# Mutating a minibinder against a Streptomyces barstar-domain protein

The binder covers an exposed β-strand edge on a barstar (barnase inhibitor) domain-containing protein from Streptomyces. A leucine-bearing patch lies on one side of this edge, and a charged surface of helix and loops on the other. All structures and changes in binding described here come from computation, and none has been checked by experiment.

Target sequence: MKEDSRSIHIAPWLHIVTPSGGVPLGELLPASGRVYVARLDGREMSDEVTTFQQFEEALKFPAYFGWNWDAFHDCLRDLQWLASDHHVLIIESAEQALSEDHAAHRQLLASLWNSGRGWSYVKRPEGVTLSRLSIVLSCDEDSVDDLAGAFQEFQGPPAF

Starting binder, 88 residues: MEIEYIIRDRVRPGSKLYSLIDDDDDDDDEVKKKLAKSYFDEIKDQVDSYFKKNGDDLKNFKIDKNAKLIKKDDNGTKNYLIEIIIKQ

A model of the two together, with the target as the first chain:
């Protein structure tokens, strides 16, 4: 009983799922090439420093990483050091990331949105529709609508 | 066909997996092997399901299961990283 299995497609490259809904890997993985999958836990993202640390460790951010939101975005938009054709970023318990710091929480979501959107504009090989960065946010059923709603302010064309 | 999957995750303090870490030796090869194996066993059903949906069988792939200690916090917490590589 209950709606334990939900998946919300915020964008073709950004998904919100419940834990029982699973990650739709079949839609996120290409038929060939090198795929880098990084799994993170929002419960370990208690402040900005620990959040950056989690991403730095999972995605092997280079030594020039500046430990601020602009540098964070630049690294997520680059990823060339991973030498991979496709990247899948899975954040479990995403509703708990920076949950006591609303401004930092918003910055994280903005960075994920903007970096994912940036990758969606990158030209792909003929026949390939999958973005080179896909983001999956796993969260509790009770938090899905709030998390999905938090992305609404980022959706739409950027101002001039 | 050249398919390679790299799965990277951290052994979380307080987890069931973390309980396998022995306090006696930070670089114990047996601890690393146990961590990597136990981690893969936890995700194996998910990975197996994915390969079946693509018409593949996980048994036809080489699976390298690795763990390493990336740092030790001042409070004694050991930070292990797991890396699983699945390739033809």
């Amino acid at each position: 009983m209950k709606e334990d299995s939900r998946s919300i497609h915020i964008a073709p490259w950004l998904h919100i799922v419940t834990p029982s809904g699973g990650v739709p890997l079949g839609e996120l993985l290409p038929a060939s090439g090198r795929v880098y999958v990084a799994r993170l836990d929002g419960r370990e993202m208690s402040d900005e420093v620990t959040t950056f640390q989690q991403f730095e460790e999972a995605l092997k951010f280079p030594a020039y990483f500046g430990w601020n939101w602009d540098a964070f975005h630049d690294c997520l938009r680059d990823l060339q050091w991973l030498a991979s054709d496709h990247h899948v970023l899975i954040i479990e318990s995403a509703e708990q990331a920076l949950s006591e710091d609303h401004a930092a929480h918003r910055q994280l979501l903005a960075s994920l949105w903007n970096s994912g959107r940036g990758w969606s504009y990158v030209k792909r090989p003929e026949g390939v529709t999958l973005s080179r960065l896909s983001i999956v946010l796993s969260c509790d059923e009770d938090s899905v609508d709030d998390l999905a709603g938090a992305f609404q302010e980022f959706q739409g064309p950027p101002a001039f | 066909m050249e398919i390679e999957y790299i799965i990277r995750d951290r052994v979380r303090p307080g987890s069931k997996l973390y309980s396998l870490i022995d306090d006696d030796d930070d670089d114990d090869d047996e601890v690393k092997k146990k961590l990597a194996k136990s981690y893969f066993d936890e995700i194996k059903d998910q990975v197996d399901s994915y390969f079946k949906k693509n018409g593949d069988d996980l048994k036809n792939f080489k699976i390298d299961k690795n763990a390493k200690l990336i740092k030790k916090d001042d409070n004694g917490t050991k930070n292990y990283l797991i890396e699983i590589i699945i390739k033809q």

The binder's first strand pairs with the target backbone from Gly33 to Arg39. Its second helix lies by target Gly26 and Leu29, while its second and third strands face target Glu57 and Lys60. Mutated residues always belong to the binder, and the starting design is the first lead.

## Design 1: Asp9→Thr/Tyr50→His

Asp9 rests against target Arg39, and Tyr50 covers target Gly26 and Leu29. The pair is predicted to strengthen binding and becomes the current lead. Thr9 keeps the Arg39 contact, His50 only grazes target Ala31, and binder Ile43 reaches target Leu25. Threonine's preference for strands may help, though neither mutation is tested alone.

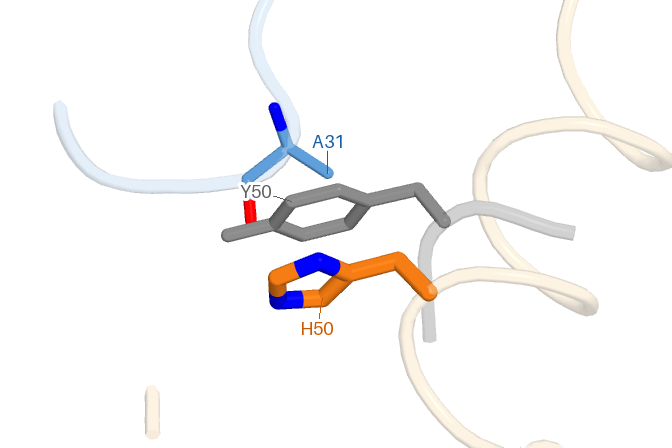
Tyr50→His beside target Ala31, with the old side chain gray, the new one orange and the target blue. Dashes in these pictures mark polar contacts in a single prediction; the text counts only contacts that most of the models share.

## Design 2: Ile3→Pro/Arg10→Gln/Glu42→Lys/Asn75→Ser

Ile3 touches target Ala31 and Ser32, and Arg10 forms a salt bridge with target Glu44; the others have no steady partner. The design scores far below the current lead. Gln10 trades the bridge for a hydrogen bond to target Gln54, and Lys42 sits near target Arg39. Poorer charge matching and a proline in the strand could both contribute.

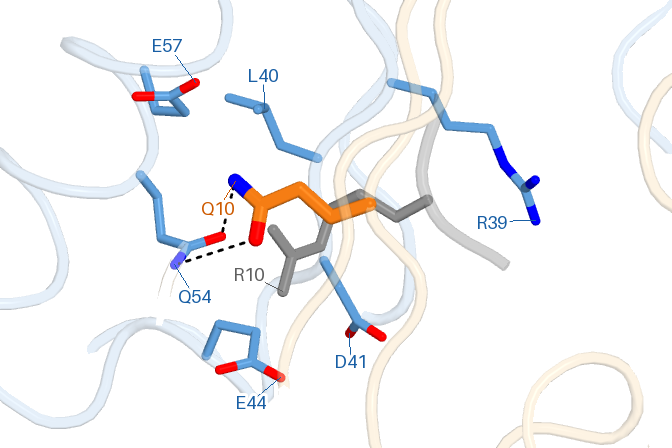
Arg10→Gln among target Glu44, Gln54 and Glu57.

## Design 3: Arg8→Lys/His50→Tyr

Arg8, in the pairing strand, lies against target Tyr36 and Ala58, while His50 skims target Ala31. Predicted binding is essentially unchanged, and the lead stays. In a shifted pose, Lys8 bridges to target Glu57 and Tyr50 meets target Leu29 and Pro30, perhaps offsetting contacts lost at the strand's start.

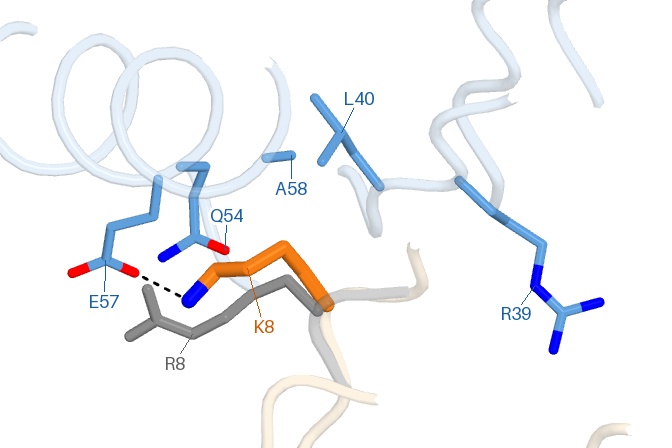
Arg8→Lys with target Gln54, Glu57 and Ala58.

## Design 4: Ile3→Phe/Ile6→Gln

Ile3 meets target Ala31 and Ser32, and Ile6 lies across target Arg34 and Tyr36. These mutations are predicted to weaken binding. Phe3 moves to target Leu29 and Val37, and the Gln6 backbone pairs two residues further along the target. Losing β-branched side chains, which favor strands, may let the register slip.

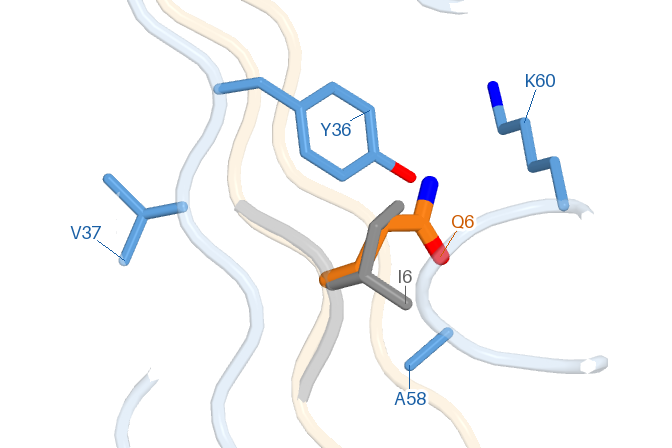
Ile6→Gln near target Tyr36 and Val37.

## Design 5: Ile3→Gln/Ile7→Trp/Glu42→Ile/Gln46→Lys

Ile3 contacts target Ala31 and Ser32, and Ile7 target Val37 and Arg39. On the helix, Gln46 brushes target Leu25 and Gly26, while Glu42 is free. The result scores far below the lead, with no reliable placement on the target. Tryptophan may be too bulky here, but there are no contacts to confirm it.

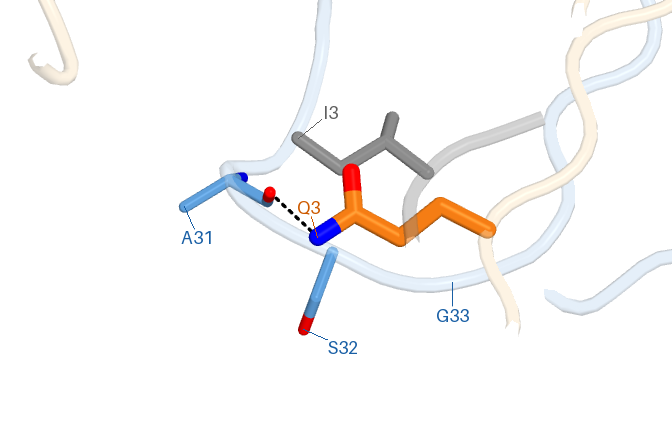
Ile3→Gln with target Ala31, Ser32 and Gly33.

## Design 6: Gln46→Ile/His50→Thr

Both helix residues touch the target lightly, Gln46 at Leu25 and Gly26, and His50 at Ala31. Replacing them weakens predicted binding. Ile46 and Thr50 settle on target Leu25 and Leu29, but binder Ile43 leaves Leu25 and binder Lys71 loses its bridge to target Glu57. The new packing seems to cost more than it adds.

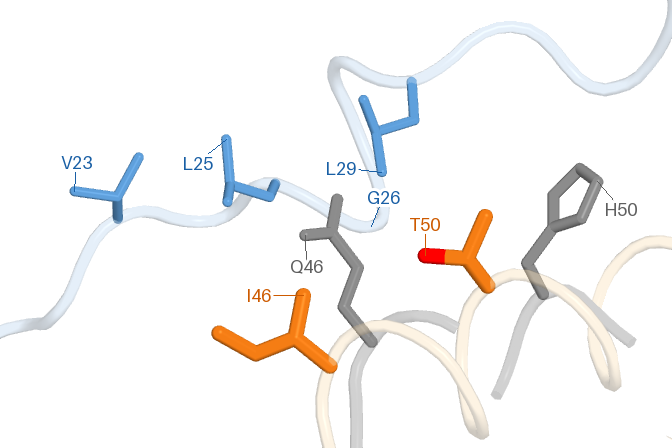
Gln46→Ile/His50→Thr by target Leu25, Gly26 and Leu29.

## Design 7: Ile3→Lys/Arg8→Glu/Gln46→His/His50→Tyr

Arg8 pairs through its backbone with target Val37 and Arg39; the other three lie along the target stretch from Leu25 to Ser32. Binding is predicted to weaken sharply. Glu8 bridges to target Arg34 and Lys60, and its backbone now pairs with target Val35 and Val37. The salt bridges apparently do not compensate for a displaced strand.

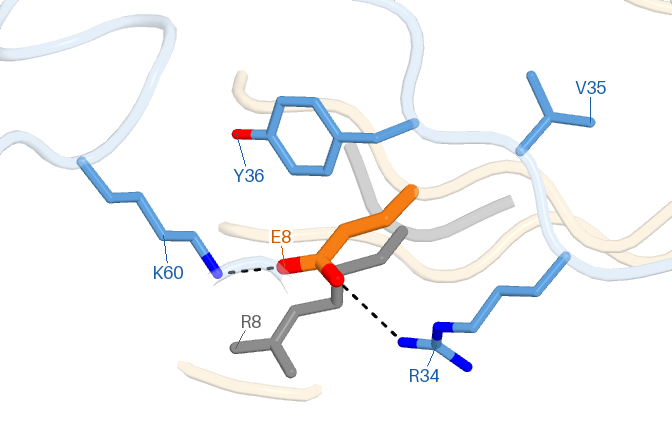
Arg8→Glu with target Arg34, Tyr36 and Lys60.

## Design 8: Ile3→Val/Arg12→Met/Glu42→Gln/Gln46→Met

Arg12, in the loop after the first strand, bridges to target Asp41. Ile3 touches target Ala31 and Ser32, Gln46 grazes target Leu25, and Glu42 has no partner. This set scores far below the current lead. Met12 touches Asp41 without pairing its charge, and binder Arg10 loses its bridge to target Glu44. Leaving both acids unpaired is a plausible cause.

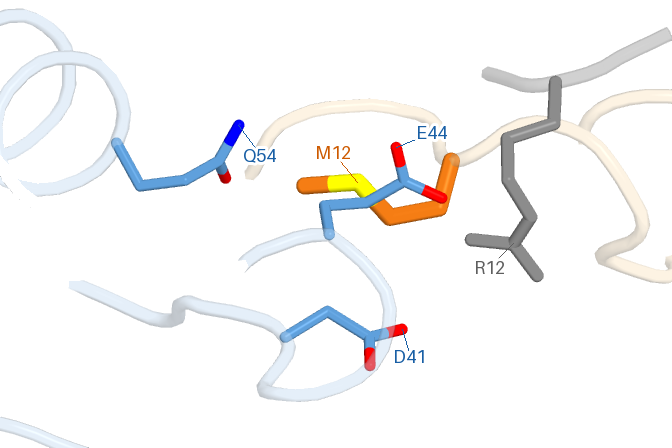
Arg12→Met beside target Asp41 and Glu44.

## Design 9: Arg8→Val/Ile43→Ala

Arg8 leans on target Tyr36 and Ala58, and Ile43 on target Leu25. The design scores level with the lead and is not kept. Both smaller residues retain those contacts, and Val8 preserves the strand pairing, suggesting that position 8 can do without a positive charge.

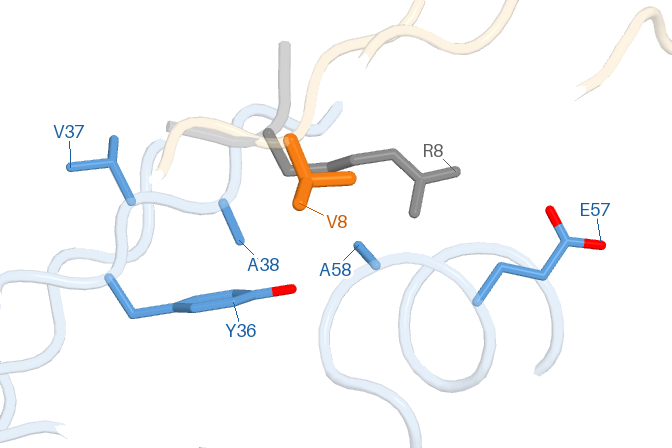
Arg8→Val near target Tyr36 and Ala58.

## Design 10: Ile3→Thr/Ile6→Thr/Lys37→Glu/Phe51→Leu

Ile3 sits by target Ala31 and Ser32, and Ile6 by target Arg34 and Tyr36; the two helix residues make no lasting contact. The combination scores above the current lead and replaces it. Thr3 keeps Ser32, and Thr6 keeps Tyr36 and the register. Binder Asn54 reaches target Ala31, and binder His50 now hydrogen-bonds to the backbone of target Gly26 and Pro30. Threonine, polar but still β-branched, may suit this strand, although the credit cannot be divided.

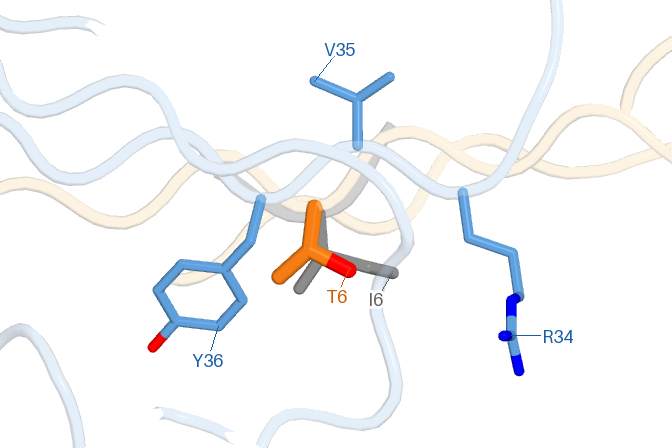
Ile6→Thr alongside target Arg34, Val35 and Tyr36.

## Design 11: Tyr5→Gly/Arg8→Leu

Tyr5 nestles against target Leu29 and Val35 and hydrogen-bonds to the Pro30 backbone; Arg8 touches target Ala58 and Lys60. Predicted binding weakens greatly, and no dependable pose emerges. Glycine is the likelier cause, since it removes the ring and loosens the strand, whereas position 8 has already accepted valine.

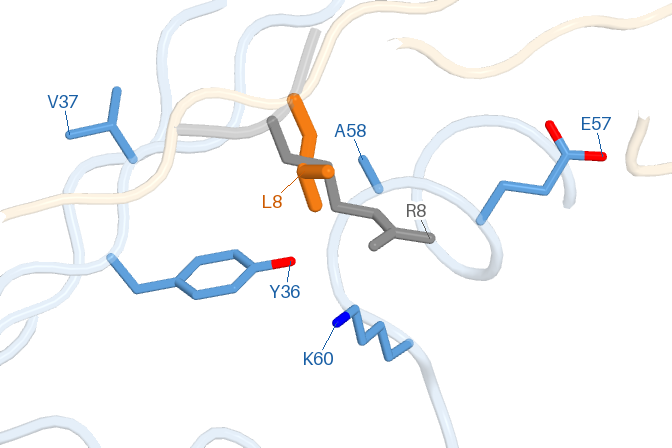
Arg8→Leu with target Tyr36, Ala58 and Lys60.

## Design 12: Arg8→Glu/Arg10→Val/Lys33→Glu/His50→Tyr

Arg8 bonds to the backbone of target Glu57, and Arg10 pairs with its charge. His50 lies on target Leu29, and Lys33 has no steady contact. The design falls far below the lead. Glu8 stays in register and Tyr50 keeps Leu29, but Val10 cannot form a bridge and binder Arg12 loses its own to target Asp41. A more negative binder probably suits these acids poorly.

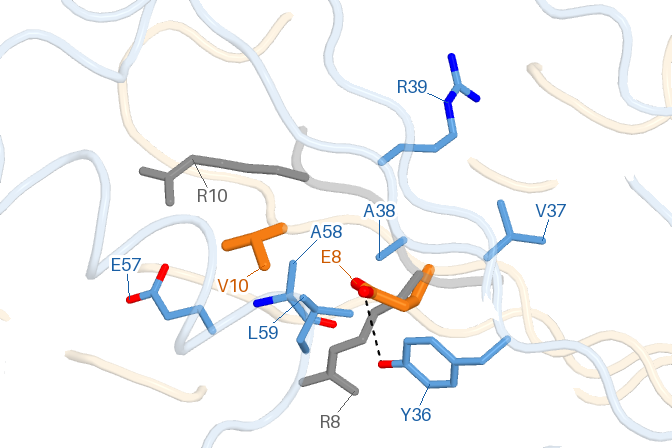
Arg8→Glu/Arg10→Val near target Tyr36, Arg39 and Glu57.

## Design 13: Thr6→Ile/Arg8→His/Lys32→Val/His50→Tyr

On the target, Thr6 touches Tyr36, Arg8 reaches Glu57, Ala58 and Lys60, and His50 covers Leu29; Lys32 is unengaged. The mutations are predicted to weaken binding substantially. The His8 side chain meets only Tyr36, and Tyr50 spreads onto target Leu25 as binder Ile43 and Gln46 lose contacts there. These losses may matter, but do not clearly explain so large a drop.

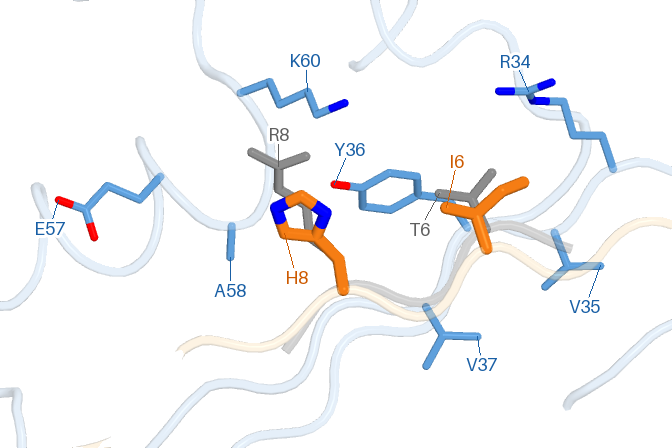
Arg8→His/Thr6→Ile with target Arg34, Tyr36 and Glu57.

## Design 14: Glu2→Arg/Glu4→Lys/Ile7→Val/Arg10→Glu

Glu2 skirts target Gly33 and Arg34, and Glu4 pairs with the backbone of target Gly33 and Val35. Ile7 contacts target Leu25 and Val37, and Arg10 bridges to target Glu57. This design scores far below the lead and cannot be placed with confidence. The charge reversals could create repulsion at Arg34 and Glu57.

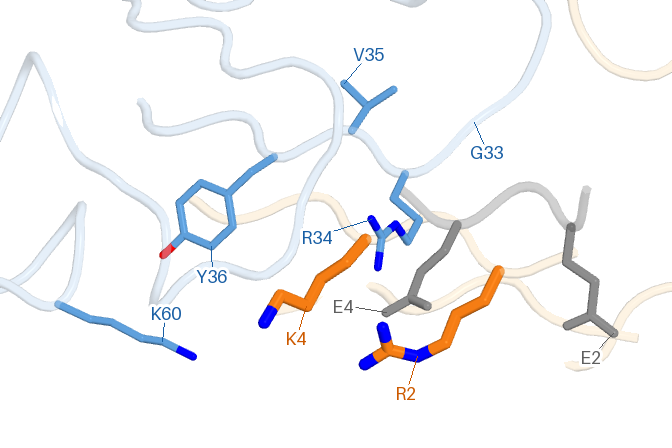
Glu4→Lys/Glu2→Arg by target Gly33, Arg34 and Val35.

## Design 15: Tyr5→Glu/Arg12→Tyr/Pro13→Glu/Asn54→Leu

Tyr5 holds target Leu29 and Val35, Arg12 bridges to target Asp41, Pro13 grazes target Glu44, and Asn54 meets target Ala31. Much weaker binding is predicted. The binder docks differently, with Glu5 disengaged, Tyr12 in the former Tyr5 site and Glu13 pairing with the target strand. This suggests that the hydrophobic site attracts an aromatic ring.

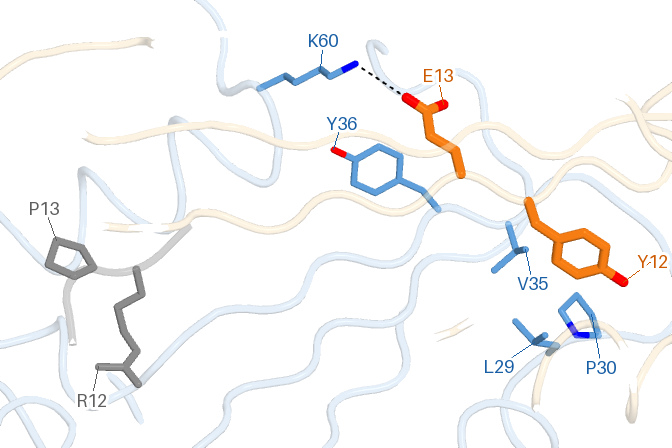
Arg12→Tyr/Pro13→Glu with target Leu29, Val35, Tyr36 and Lys60.

## Design 16: Ile70→Val/Lys71→Arg

In the second strand, Ile70 touches target Glu57, while Lys71 now lacks a steady partner. The pair is predicted to strengthen binding and is carried forward. Val70 keeps its contact, Arg71 bridges to Glu57 and hydrogen-bonds to target Gln53, and binder Arg10 switches to target Glu44. Arginine's broad charged tip probably helps by giving each acid its own partner.

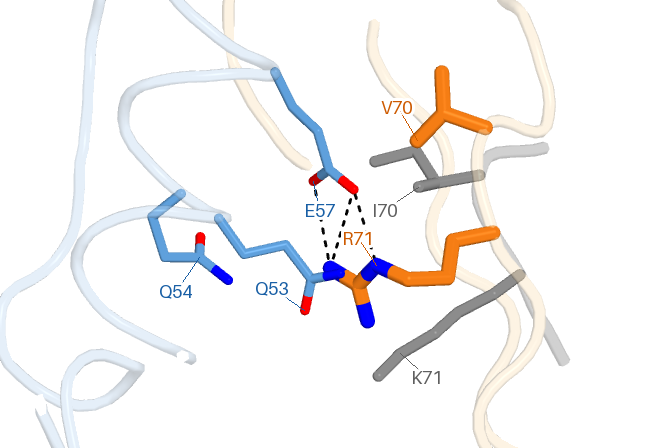
Lys71→Arg/Ile70→Val facing target Gln53, Gln54 and Glu57.

## Design 17: Tyr5→Phe/Ile7→Ala/Thr9→Lys/Arg10→Val

Tyr5 bonds to target Pro30, Ile7 contacts target Leu25 and Val37, Thr9 rests on target Arg39, and Arg10 bridges to target Glu44. The result scores far below the current lead. Phe5 stays in place without the hydrogen bond, Ala7 hardly reaches Val37, Lys9 brings like charge to Arg39, and Val10 gives up the bridge. These costs likely add up.

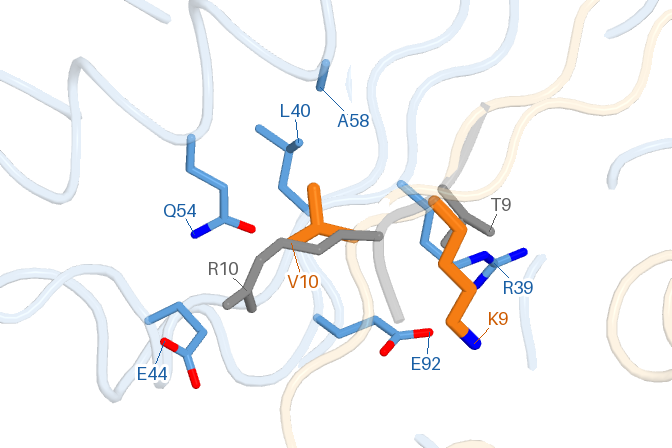
Arg10→Val/Thr9→Lys near target Arg39, Glu44 and Gln54.

## The resulting binder and what the target favors

Design 16 is the best overall, scoring far above the start with a confidently modelled interface. It carries Ile3→Thr/Ile6→Thr/Asp9→Thr/Lys37→Glu/Tyr50→His/Phe51→Leu/Ile70→Val/Lys71→Arg.

Final sequence: METEYTIRTRVRPGSKLYSLIDDDDDDDDEVKKKLAESYFDEIKDQVDSHLKKNGDDLKNFKIDKNAKLVRKDDNGTKNYLIEIIIKQ

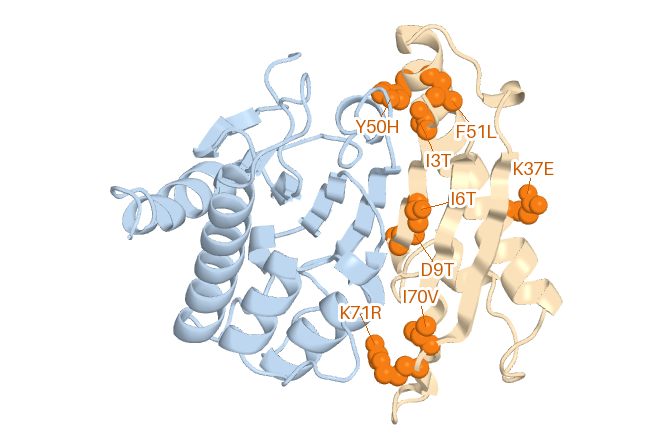
The final complex, with the target pale blue, the binder pale orange and side chains that differ from the start as orange spheres.

Because the mutations come in groups, preferences at single positions are inferences. The predictions favor a strand whose positions 4, 6 and 8 pair in register with target Gly33, Val35, Val37 and Arg39, with threonine fitting at 3, 6 and 9. Binder Tyr5 and Ile7 supply the aromatic and aliphatic bulk for target Leu25, Leu29, Val35 and Val37, supported by His50 on the helix. Position 8 tolerates lysine or valine in place of arginine.

On the charged side, the predictions favor arginines at binder positions 10, 12 and 71, facing target Glu44, Asp41 and Glu57 respectively. They disfavor designs that remove the arginines at 10 or 12, lose the ring at 5, greatly resize residue 7, put proline or glycine in the strand, or add positive charge beside target Arg34 and Arg39.